Scientist: The target is a bacterial WGR domain-containing protein, possibly just one domain of it: MAYLEYRDEQSEKFWQINIEGCSHTVTFGRIGTKGQSKTKTFASAEKCEKDAAKLIQSKKAKGYVAPGETPQTKAPAESLLATTLSAA

The starting antibody Fv, with heavy (HC) and light (LC) chains each numbered sequentially: VH: EVQLVESGGGLVQPGGSLRLSCAASGYSFTTYDYHWVRQAPGKGLEWVGMIDLIDGTTRFNPNFKDRFTISADTSKNTAYLQMNSLRAEDTAVYYCATEGDYEIELAYWGQGTLVTVSS VL: DIQMTQSPSSLSASVGDRVTITCKSSQSLYNSNSGINLLAWYQQKPGKAPKLLIYWASYLQSGVPSRFSGSGSGTDFTLTISSLQPEDFATYYCQQYYSNTYTFGQGTKVEIK

A model of the two together, with the target as the first chain:
């Protein structure tokens, strides 16, 4: 249902979630690998979907974005502005 | 469920070094980010830094830049805090903490290990 | 760095009182991509590790009594204890996790009269 990526000068990671009925399966790892998968089953499809939406929110808050929305951390600023992590 | 156990604290002289360990058990996939937080006697909480065990990426509070490093041994589910050039103000209880189910917040904490920097 | 300022530094209250603790950040903690305010509240009793009470500014952590609530957005946040109990004697900390560094407020000590 959703595929997100996190990229900076040290890290290239992916995170994916797939919903099937009352279960969701999260797959994650370094971009270019198969990664790891974990499945969680809920009492209802509604509960499963609500939990998946919260997980997607948390990944976006960490700076994960959909492909094509993530500027490369080392890319020159030729046609797009790079997105950087905020400073503390 | 998730359990964190810090170890390696003790008495050390100023200028010395010490390595703390945080051993984890009872995982969920959301607990791969490990944080170090310290608390000096009678003082508040201070974030030291973190490591993502998936790829070894680290981040630090700028106050500890170049004196502390964080590493991990994924085969042992253990994170480490290496502290160098220790000063009296580094005296604190050092906690290991990890994120909850919806990540970023620190839901699981160990009981801490005391580091005392004194002559 | 994002600075976190709590008020008050300490307070005394009676059992049954409504207690309000505020936390102000030097920058907005609202993440528009997620729709989340990235602030947490912790309780710490003497000699113990901190315990998470509230995440995402207003979500109650599992197992935390419903007398605890969080509110606010942007830069101004509030922890409320609706009816103070004897076991609520503790120090309370806010924490931002909006940036790549995590900053805690200086703490608020709550004493029971």
């Amino acid at each position: 249902m959703a595929y997100l990526e996190y990229r900076d000068e040290q890290s290239e990671k992916f995170w994916q979630i797939n919903i099937e009925g009352c279960s969701h399966t999260v797959t994650f790892g370094r971009i270019g690998t198969k990664g790891q998968s974990k499945t969680k089953t809920f009492a209802s499809a509604e509960k499963c979907e609500k939990d998946a939406a919260k997980l997607i929110q948390s990944k976006k808050a960490k700076g994960y974005v959909a492909p094509g929305e993530t500027p490369q951390t080392k890319a020159p600023a030729e046609s797009l502005l790079a997105t950087t992590l905020s400073a503390a | 469920e998730v359990q964190l156990v810090e170890s390696g604290g003790g008495l050390v002289q100023p200028g010395g070094s010490l390595r703390l360990s945080c051993a984890a058990s009872g995982y969920s996939f959301t607990t791969y980010d490990y944080h170090w937080v310290r608390q000096a006697p009678g003082k508040g909480l201070e974030w030291v830094g973190m490591i993502d065990l998936i790829d070894g990426t680290t981040r630090f509070n700028p106050n500890f830049k170049d004196r502390f490093t964080i590493s991990a041994d994924t085969s042992k589910n253990t994170a480490y805090l290496q502290m160098n050039s220790l000063r009296a103000e580094d005296t604190a209880v050092y906690y290991c903490a990890t994120e909850g189910d919806y990540e970023i917040e620190l839901a699981y904490w160990g009981q801490g290990t005391l580091v005392t920097v004194s002559s | 760095d994002i600075q976190m300022t709590q008020s008050p530094s300490s307070l005394s209250a009676s059992v049954g009182d409504r207690v309000t603790i505020t936390c102000k950040s030097s920058q907005s903690l609202y993440n528009s991509n997620s729709g989340i305010n990235l602030l947490a509240w912790y309780q710490q009793k003497p000699g113990k590790a901190p315990k998470l009470l509230i995440y995402w500014a207003s979500y109650l952590q599992s197992g935390v009594p419903s007398r605890f609530s969080g509110s606010g957005s942007g830069t101004d946040f509030t922890l409320t204890i609706s009816s103070l109990q004897p076991e609520d004697f503790a120090t309370y900390y806010c924490q931002q996790y909006y940036s790549n560094t995590y900053t805690f407020g200086q703490g608020t000590k709550v004493e029971i009269k």

Colleague: Every structure and binding effect here is computed rather than measured.

Scientist: What does LC W56L + LC T101W do?

Colleague: The modelled interaction gets much weaker. LC W56, in CDR-L2, lies against target helix residues K54, Q57 and S58, a patch the smaller leucine does not hold. The pose shifts and LC Y55 loses its hydrogen bond to target K54. LC 101 makes no lasting contact either way, so the missing ring is the likelier cause.

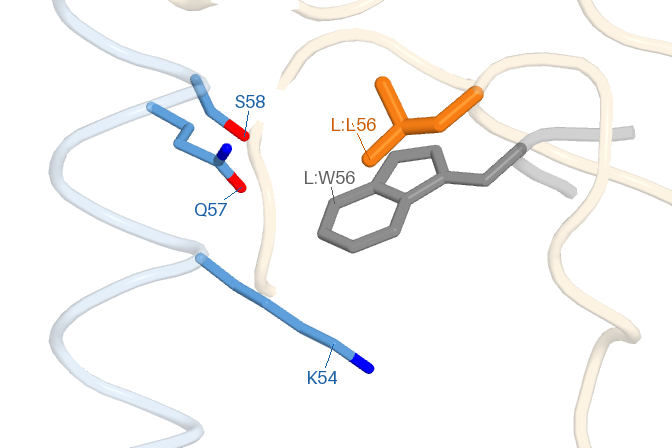
LC W56L beside target K54, Q57 and S58, with the old side chain gray, the new one orange and target residues blue. Dashes in these pictures mark polar contacts in a single prediction; the discussion ignores those that don't recur across predictions.

Scientist: And HC I54S + LC S34N?

Colleague: That is predicted to diminish binding sharply. HC I54 in CDR-H2 rests on target F28, while LC S34 in CDR-L1 fits against target Q57, K60 and A61, its backbone hydrogen-bonding to Q57. The variant has no reliable pose, so either lost hydrophobic packing or added bulk could be responsible.

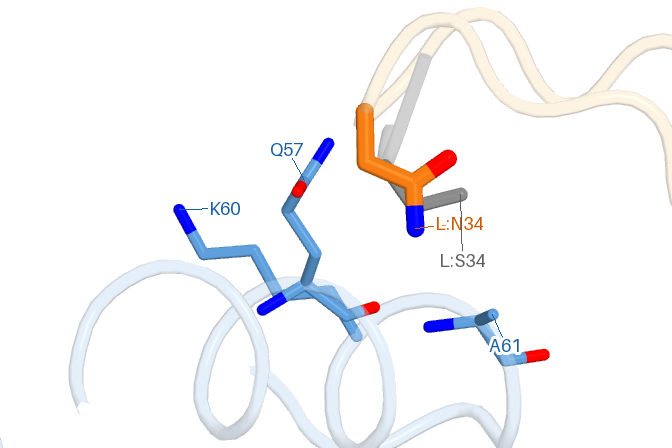
LC S34N laid onto the earlier pose, with target Q57, K60 and A61.

Scientist: What about HC Y32E + LC N31Y?

Colleague: The modelled interaction weakens. Both original residues only graze the target. The glutamate now meets target F28, and the tyrosine reaches target A61, Q72 and K74, but LC S34 loses its backbone bond to target Q57. The added contacts may not repay that loss.

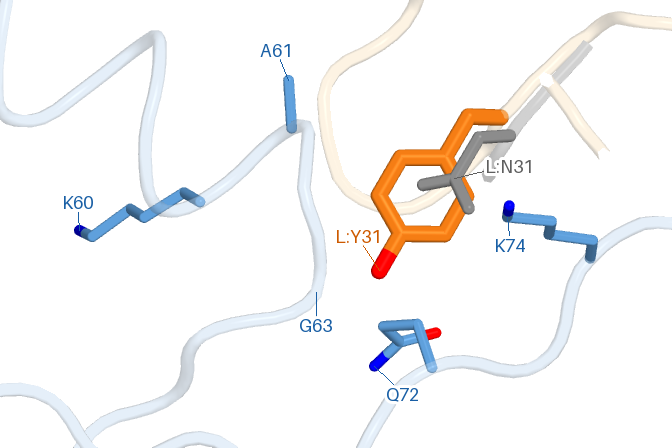
LC N31Y with target K60, A61, G63, Q72 and K74, the old binder laid onto the new pose.

Scientist: How does HC I104Y + LC S34N fare?

Colleague: Predicted binding drops steeply, again without a trustworthy pose. HC I104 in CDR-H3 has no stable target contact to lose. Both variants with an unreliable pose share LC S34N, which casts suspicion on asparagine against the helix, though it never appears alone.

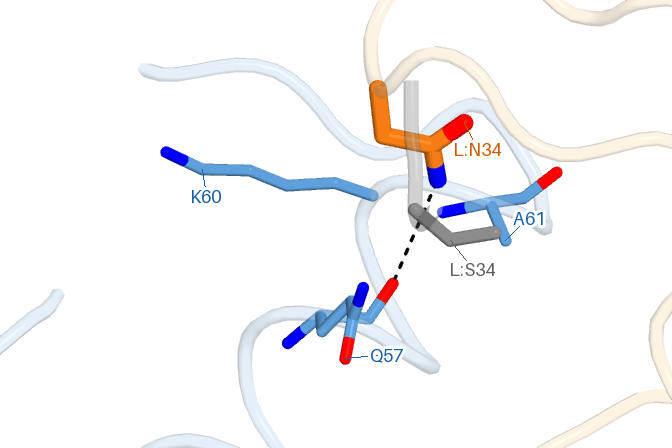
LC S34N near target Q57, K60 and A61.

Scientist: Next is HC D55E + LC N33Y.

Colleague: The pair is predicted to boost binding and becomes the working design. The longer glutamate in CDR-H2 keeps the hydrogen bond to target S11 and the packing on K13, while reaching R30 and the backbone of E12. LC N33 only brushes target K60, whereas tyrosine packs against K60, V65, E69 and Q72 and hydrogen-bonds to E69 and the A66 backbone. Greater reach plausibly helps at both sites.

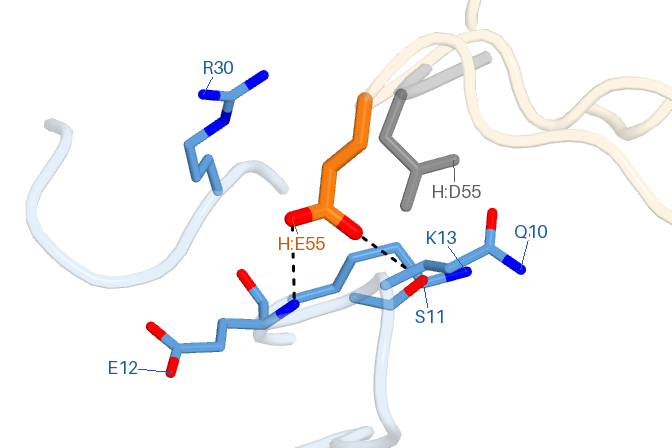
HC D55E with target Q10, S11, E12, K13 and R30.

Scientist: From there, HC T57E + LC Y33K?

Colleague: The modelled interaction becomes far weaker, with no dependable pose. HC T57 normally touches target Q10. Lysine at LC 33 removes the ring and may put positive charge near target K60, but I cannot separate the two substitutions.

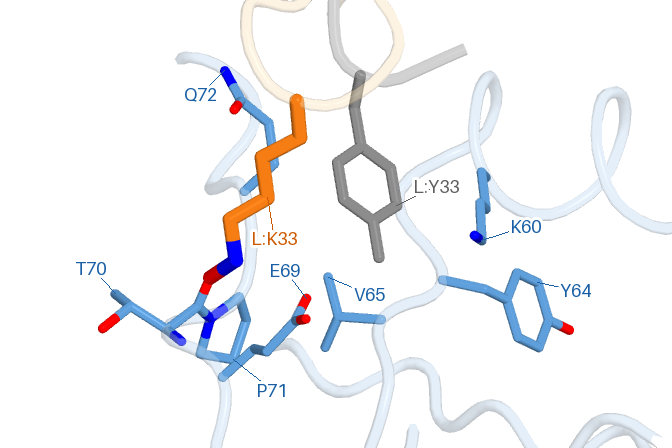
LC Y33K with target K60, Y64, V65 and E69 through Q72.

Scientist: What happens with HC S28D + LC Y33N?

Colleague: Predicted binding is about unchanged, and the working design stays. In CDR-H1, aspartate turns a glancing contact with target K38 into a salt bridge. Asparagine gives up the tyrosine's hydrogen bonds and most of its packing, and in the shifted pose HC R59 loses its bond to target Y6. The salt bridge may offset those losses, or HC E55 may supply much of the earlier gain.

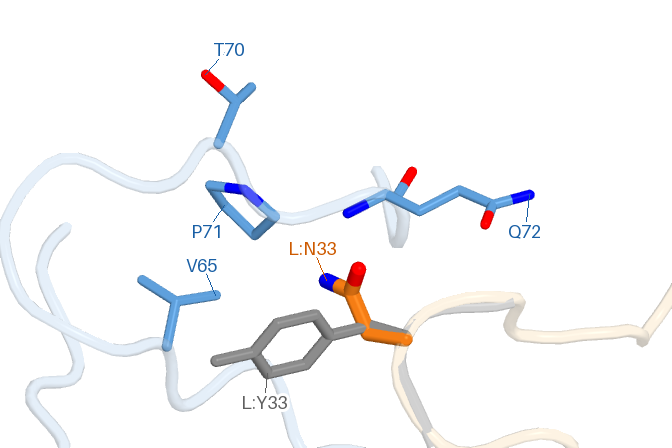
LC Y33N with target V65, T70, P71 and Q72, the old binder laid onto the new pose.

Scientist: And HC R59M + HC I104N?

Colleague: Together they are predicted to diminish binding. Methionine cannot replace the hydrogen bond from HC R59 to target Y6. HC I104 packs against target K62 in the working design, and asparagine drops that contact too. Either loss could matter.

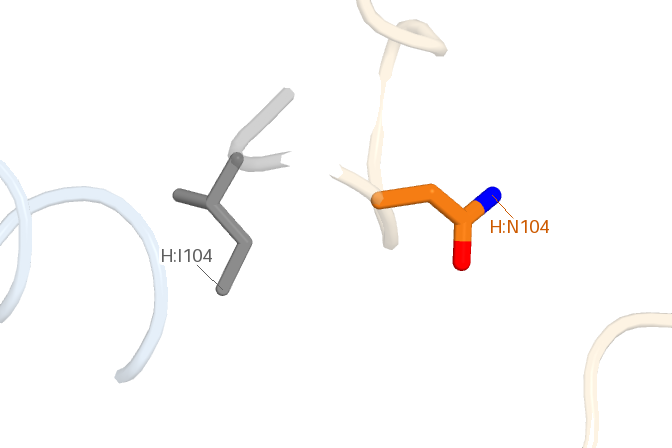
HC I104N, the old binder laid onto the new pose, with no target residue close enough to draw.

Scientist: What does HC Y102F + LC Y33L give?

Colleague: A much weaker modelled interaction. Without its hydroxyl, HC 102 in CDR-H3 cannot hydrogen-bond to target D51, and it also leaves K54 and L55. Leucine at LC 33 trades the tyrosine's network for contact with target P71. The pose moves, breaking the salt bridge from HC D33 to target K62. Hydrophobic bulk alone seems insufficient at one or both sites.

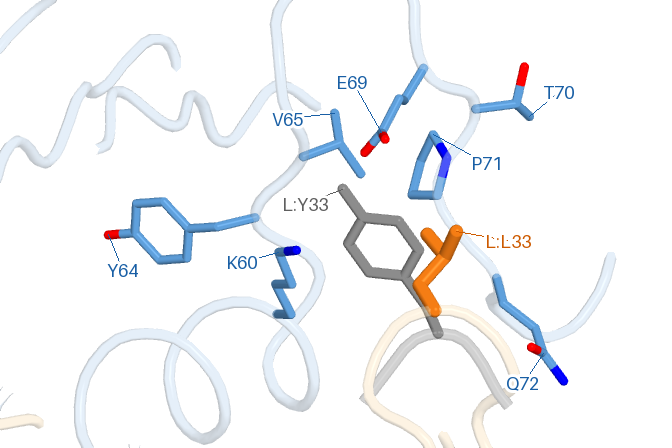
LC Y33L with target K60, Y64, V65 and E69 through Q72.

Scientist: How about HC I104P + LC I36L?

Colleague: The modelled interaction gets stronger, and both substitutions enter the working design. Proline gives up the contact with target K62, while leucine in CDR-L1 packs on target Q57 as isoleucine does. The pose shifts, and LC Y98 gains a hydrogen bond to target Q72. Proline might favorably stiffen CDR-H3, but the substituted residues' own contacts do not explain the gain.

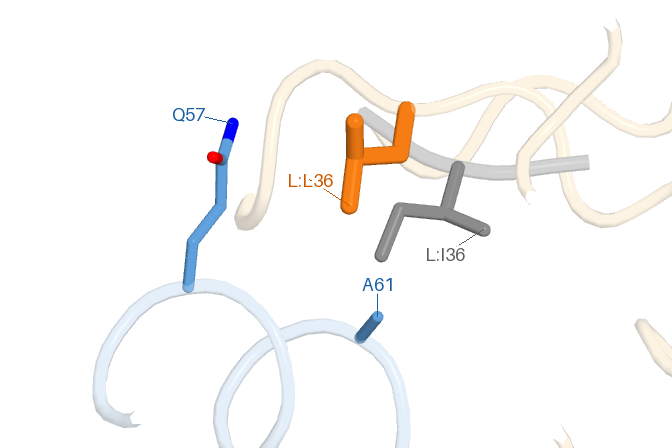
LC I36L beside target Q57 and A61.

Scientist: Then HC S28T + HC T31S?

Colleague: The modelled interaction holds roughly level, so neither is kept. HC T28 only skims target Q36 and K38, and serine at HC 31 touches target F28 just as threonine does. Moving a methyl group between these sites appears to matter little.

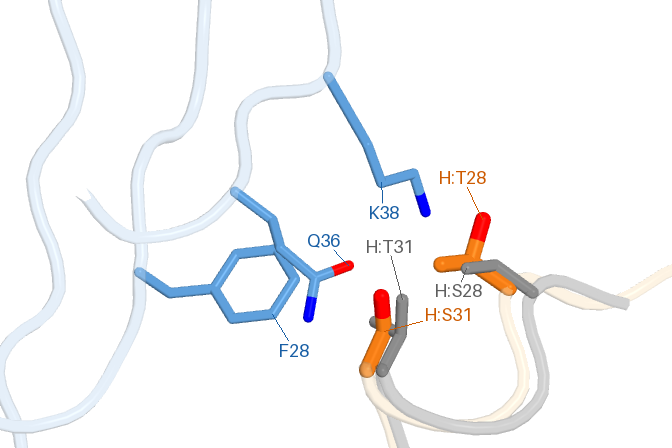
HC S28T and HC T31S with target F28, Q36 and K38.

Scientist: What is the effect of HC Y102H + LC S34I?

Colleague: It is predicted to diminish binding. Histidine still hydrogen-bonds to target D51 and packs on K54 and L55, but loses the packing on D51 and the backbone bond to S58. Isoleucine keeps contact with target K60 and A61 but loses the backbone bond to Q57. Both loops seem less well seated on the helix as the pose shifts.

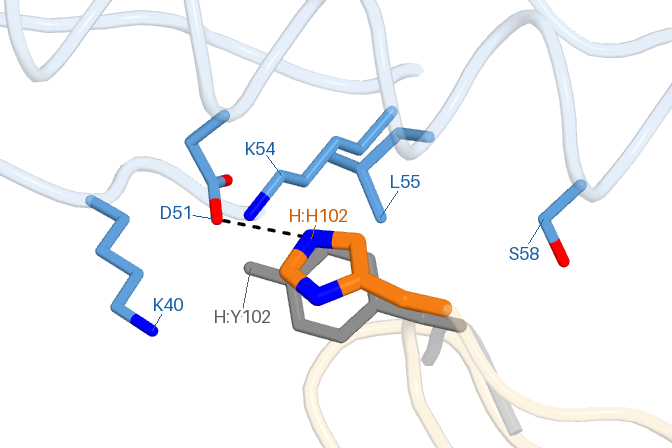
HC Y102H with target K40, D51, K54, L55 and S58.

Scientist: And LC N31S + LC Y97N?

Colleague: The modelled interaction gets weaker. LC N31 by now hydrogen-bonds to target Q72, and the shorter serine loses that contact. LC 97 in CDR-L3 has no persistent target contact in either form, though removing its ring could contribute to the accompanying change in pose.

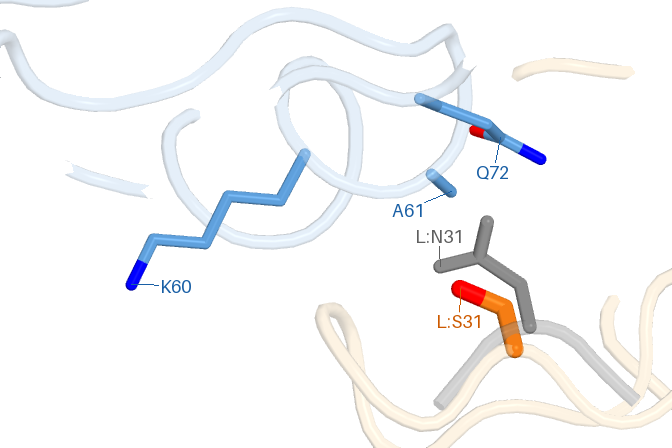
LC N31S near target K60, A61 and Q72.

Scientist: What comes of HC T30Y + HC I54F?

Colleague: Predicted binding falls. Tyrosine forfeits the hydrogen bond from HC T30 to target Q36. Phenylalanine stays on target F28 and G29 but leaves K13, and the altered pose costs HC E55 its salt bridge to target R30. These strands may accommodate compact side chains better than rings.

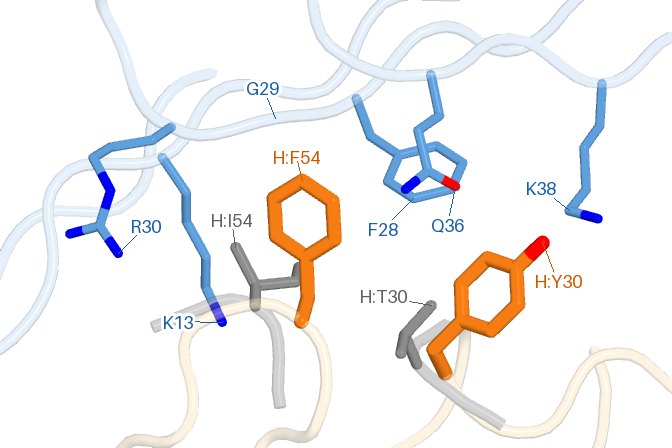
HC T30Y and HC I54F with target K13, F28, G29, R30, Q36 and K38.

Scientist: What about HC D52S + LC N100D?

Colleague: That is predicted to diminish binding greatly. Serine cannot form the salt bridge HC D52 makes with target K13. As the pose moves, HC I54 also leaves K13 and HC E55 loses its bridge to target R30. LC 100 is marginal before and after, so I suspect the missing charge at HC 52.

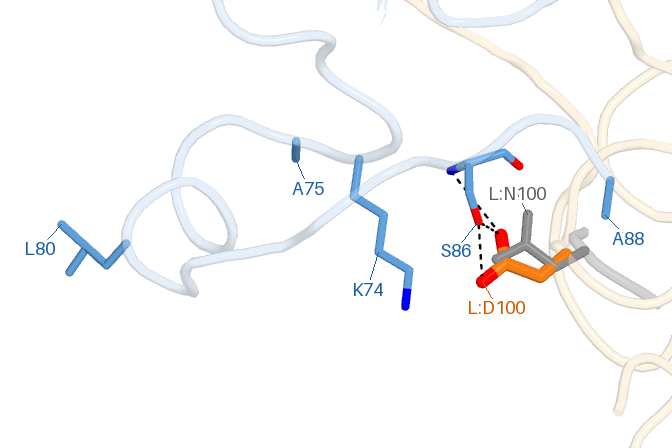
LC N100D with target K74, A75, L80, S86 and A88.

Scientist: How does HC T31S + HC L106F turn out?

Colleague: The modelled interaction strengthens, and the working design takes both. HC 31 exchanges packing on target F28 for a hydrogen bond to K38. HC 106 makes no sustained target contact with either side chain. Since HC T31S also appears in a neutral round, without that bond, phenylalanine may help indirectly by shaping CDR-H3, though its effect is not isolated.

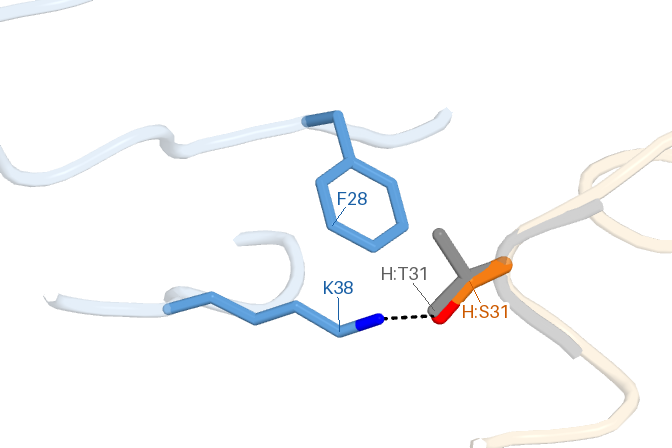
HC T31S with target F28 and K38.

Scientist: And HC G100W + LC Y33H?

Colleague: The modelled interaction is far weaker. Tryptophan adds great bulk to CDR-H3 yet hardly contacts the target, and nearby HC Y102 loses its hold on target D51. Histidine retains packing on target K60 and V65 and bonds to the Y64 backbone, but gives up the bonds to A66 and E69. Loop distortion and the shorter ring could both contribute.

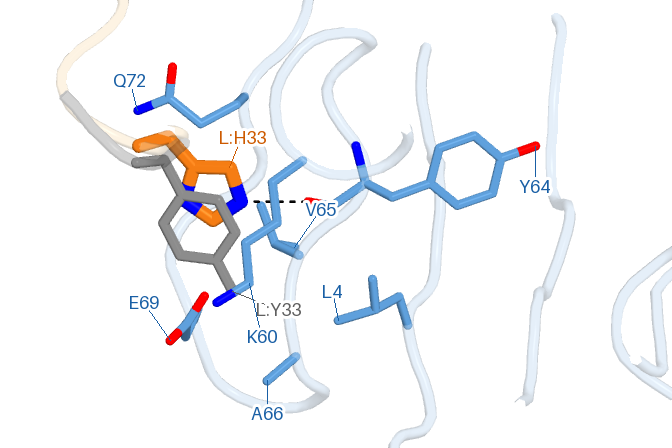
LC Y33H with target L4, K60, Y64, V65, A66, E69 and Q72.

Scientist: What does HC I54V + LC S28G do?

Colleague: Predicted binding stays much the same, and the working design stands. Valine covers target K13, F28 and G29 as isoleucine does, suggesting either branched side chain fits. LC 28 stays off the interface, and a new salt bridge from HC E105 to target K62 brings no evident net gain.

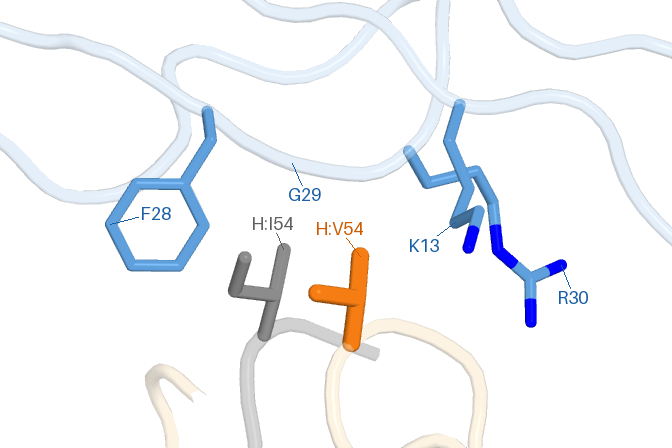
HC I54V with target K13, F28, G29 and R30.

Scientist: Which design is best overall?

Colleague: The one carrying HC T31S + HC D55E + HC I104P + HC L106F + LC N33Y + LC I36L. Its modelled interaction is much stronger than the starting design's, and its interface is confidently predicted: VH: EVQLVESGGGLVQPGGSLRLSCAASGYSFTSYDYHWVRQAPGKGLEWVGMIDLIEGTTRFNPNFKDRFTISADTSKNTAYLQMNSLRAEDTAVYYCATEGDYEPEFAYWGQGTLVTVSS VL: DIQMTQSPSSLSASVGDRVTITCKSSQSLYNSYSGLNLLAWYQQKPGKAPKLLIYWASYLQSGVPSRFSGSGSGTDFTLTISSLQPEDFATYYCQQYYSNTYTFGQGTKVEIK

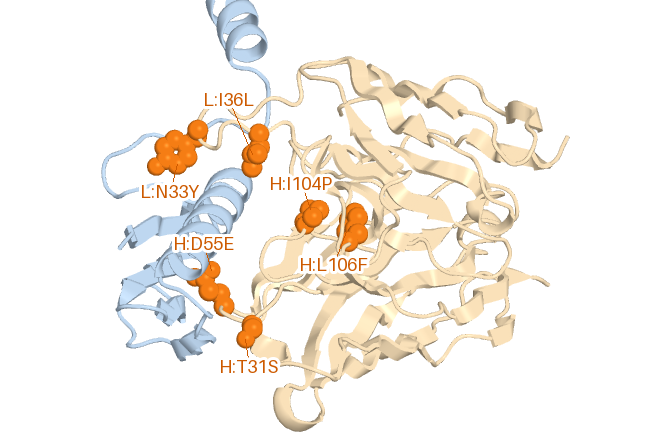
The final complex, with the target pale blue, the binder pale orange and side chains that differ from the start as orange spheres.

Scientist: So what does this target want from a binder?

Colleague: The predictions favor acids facing its basic residues: HC D52 at target K13, HC E55 at R30 and HC E99 at K62. Along the strands they favor isoleucine or valine at HC 54 against target F28, and small hydroxyl side chains at HC 30 and 31 for target Q36 and K38.

On the helix, they favor HC Y102 bonding to target D51, LC W56 covering K54 and S58, and a small LC S34 beside Q57. LC Y33 suits the loop around target V65 and E69, although asparagine is tolerated alongside HC S28D.

They disfavor removing the HC 52 charge, shrinking LC W56, replacing HC Y102, or enlarging LC S34 or HC G100. Because every substitution comes paired with another, each single-position preference remains an inference.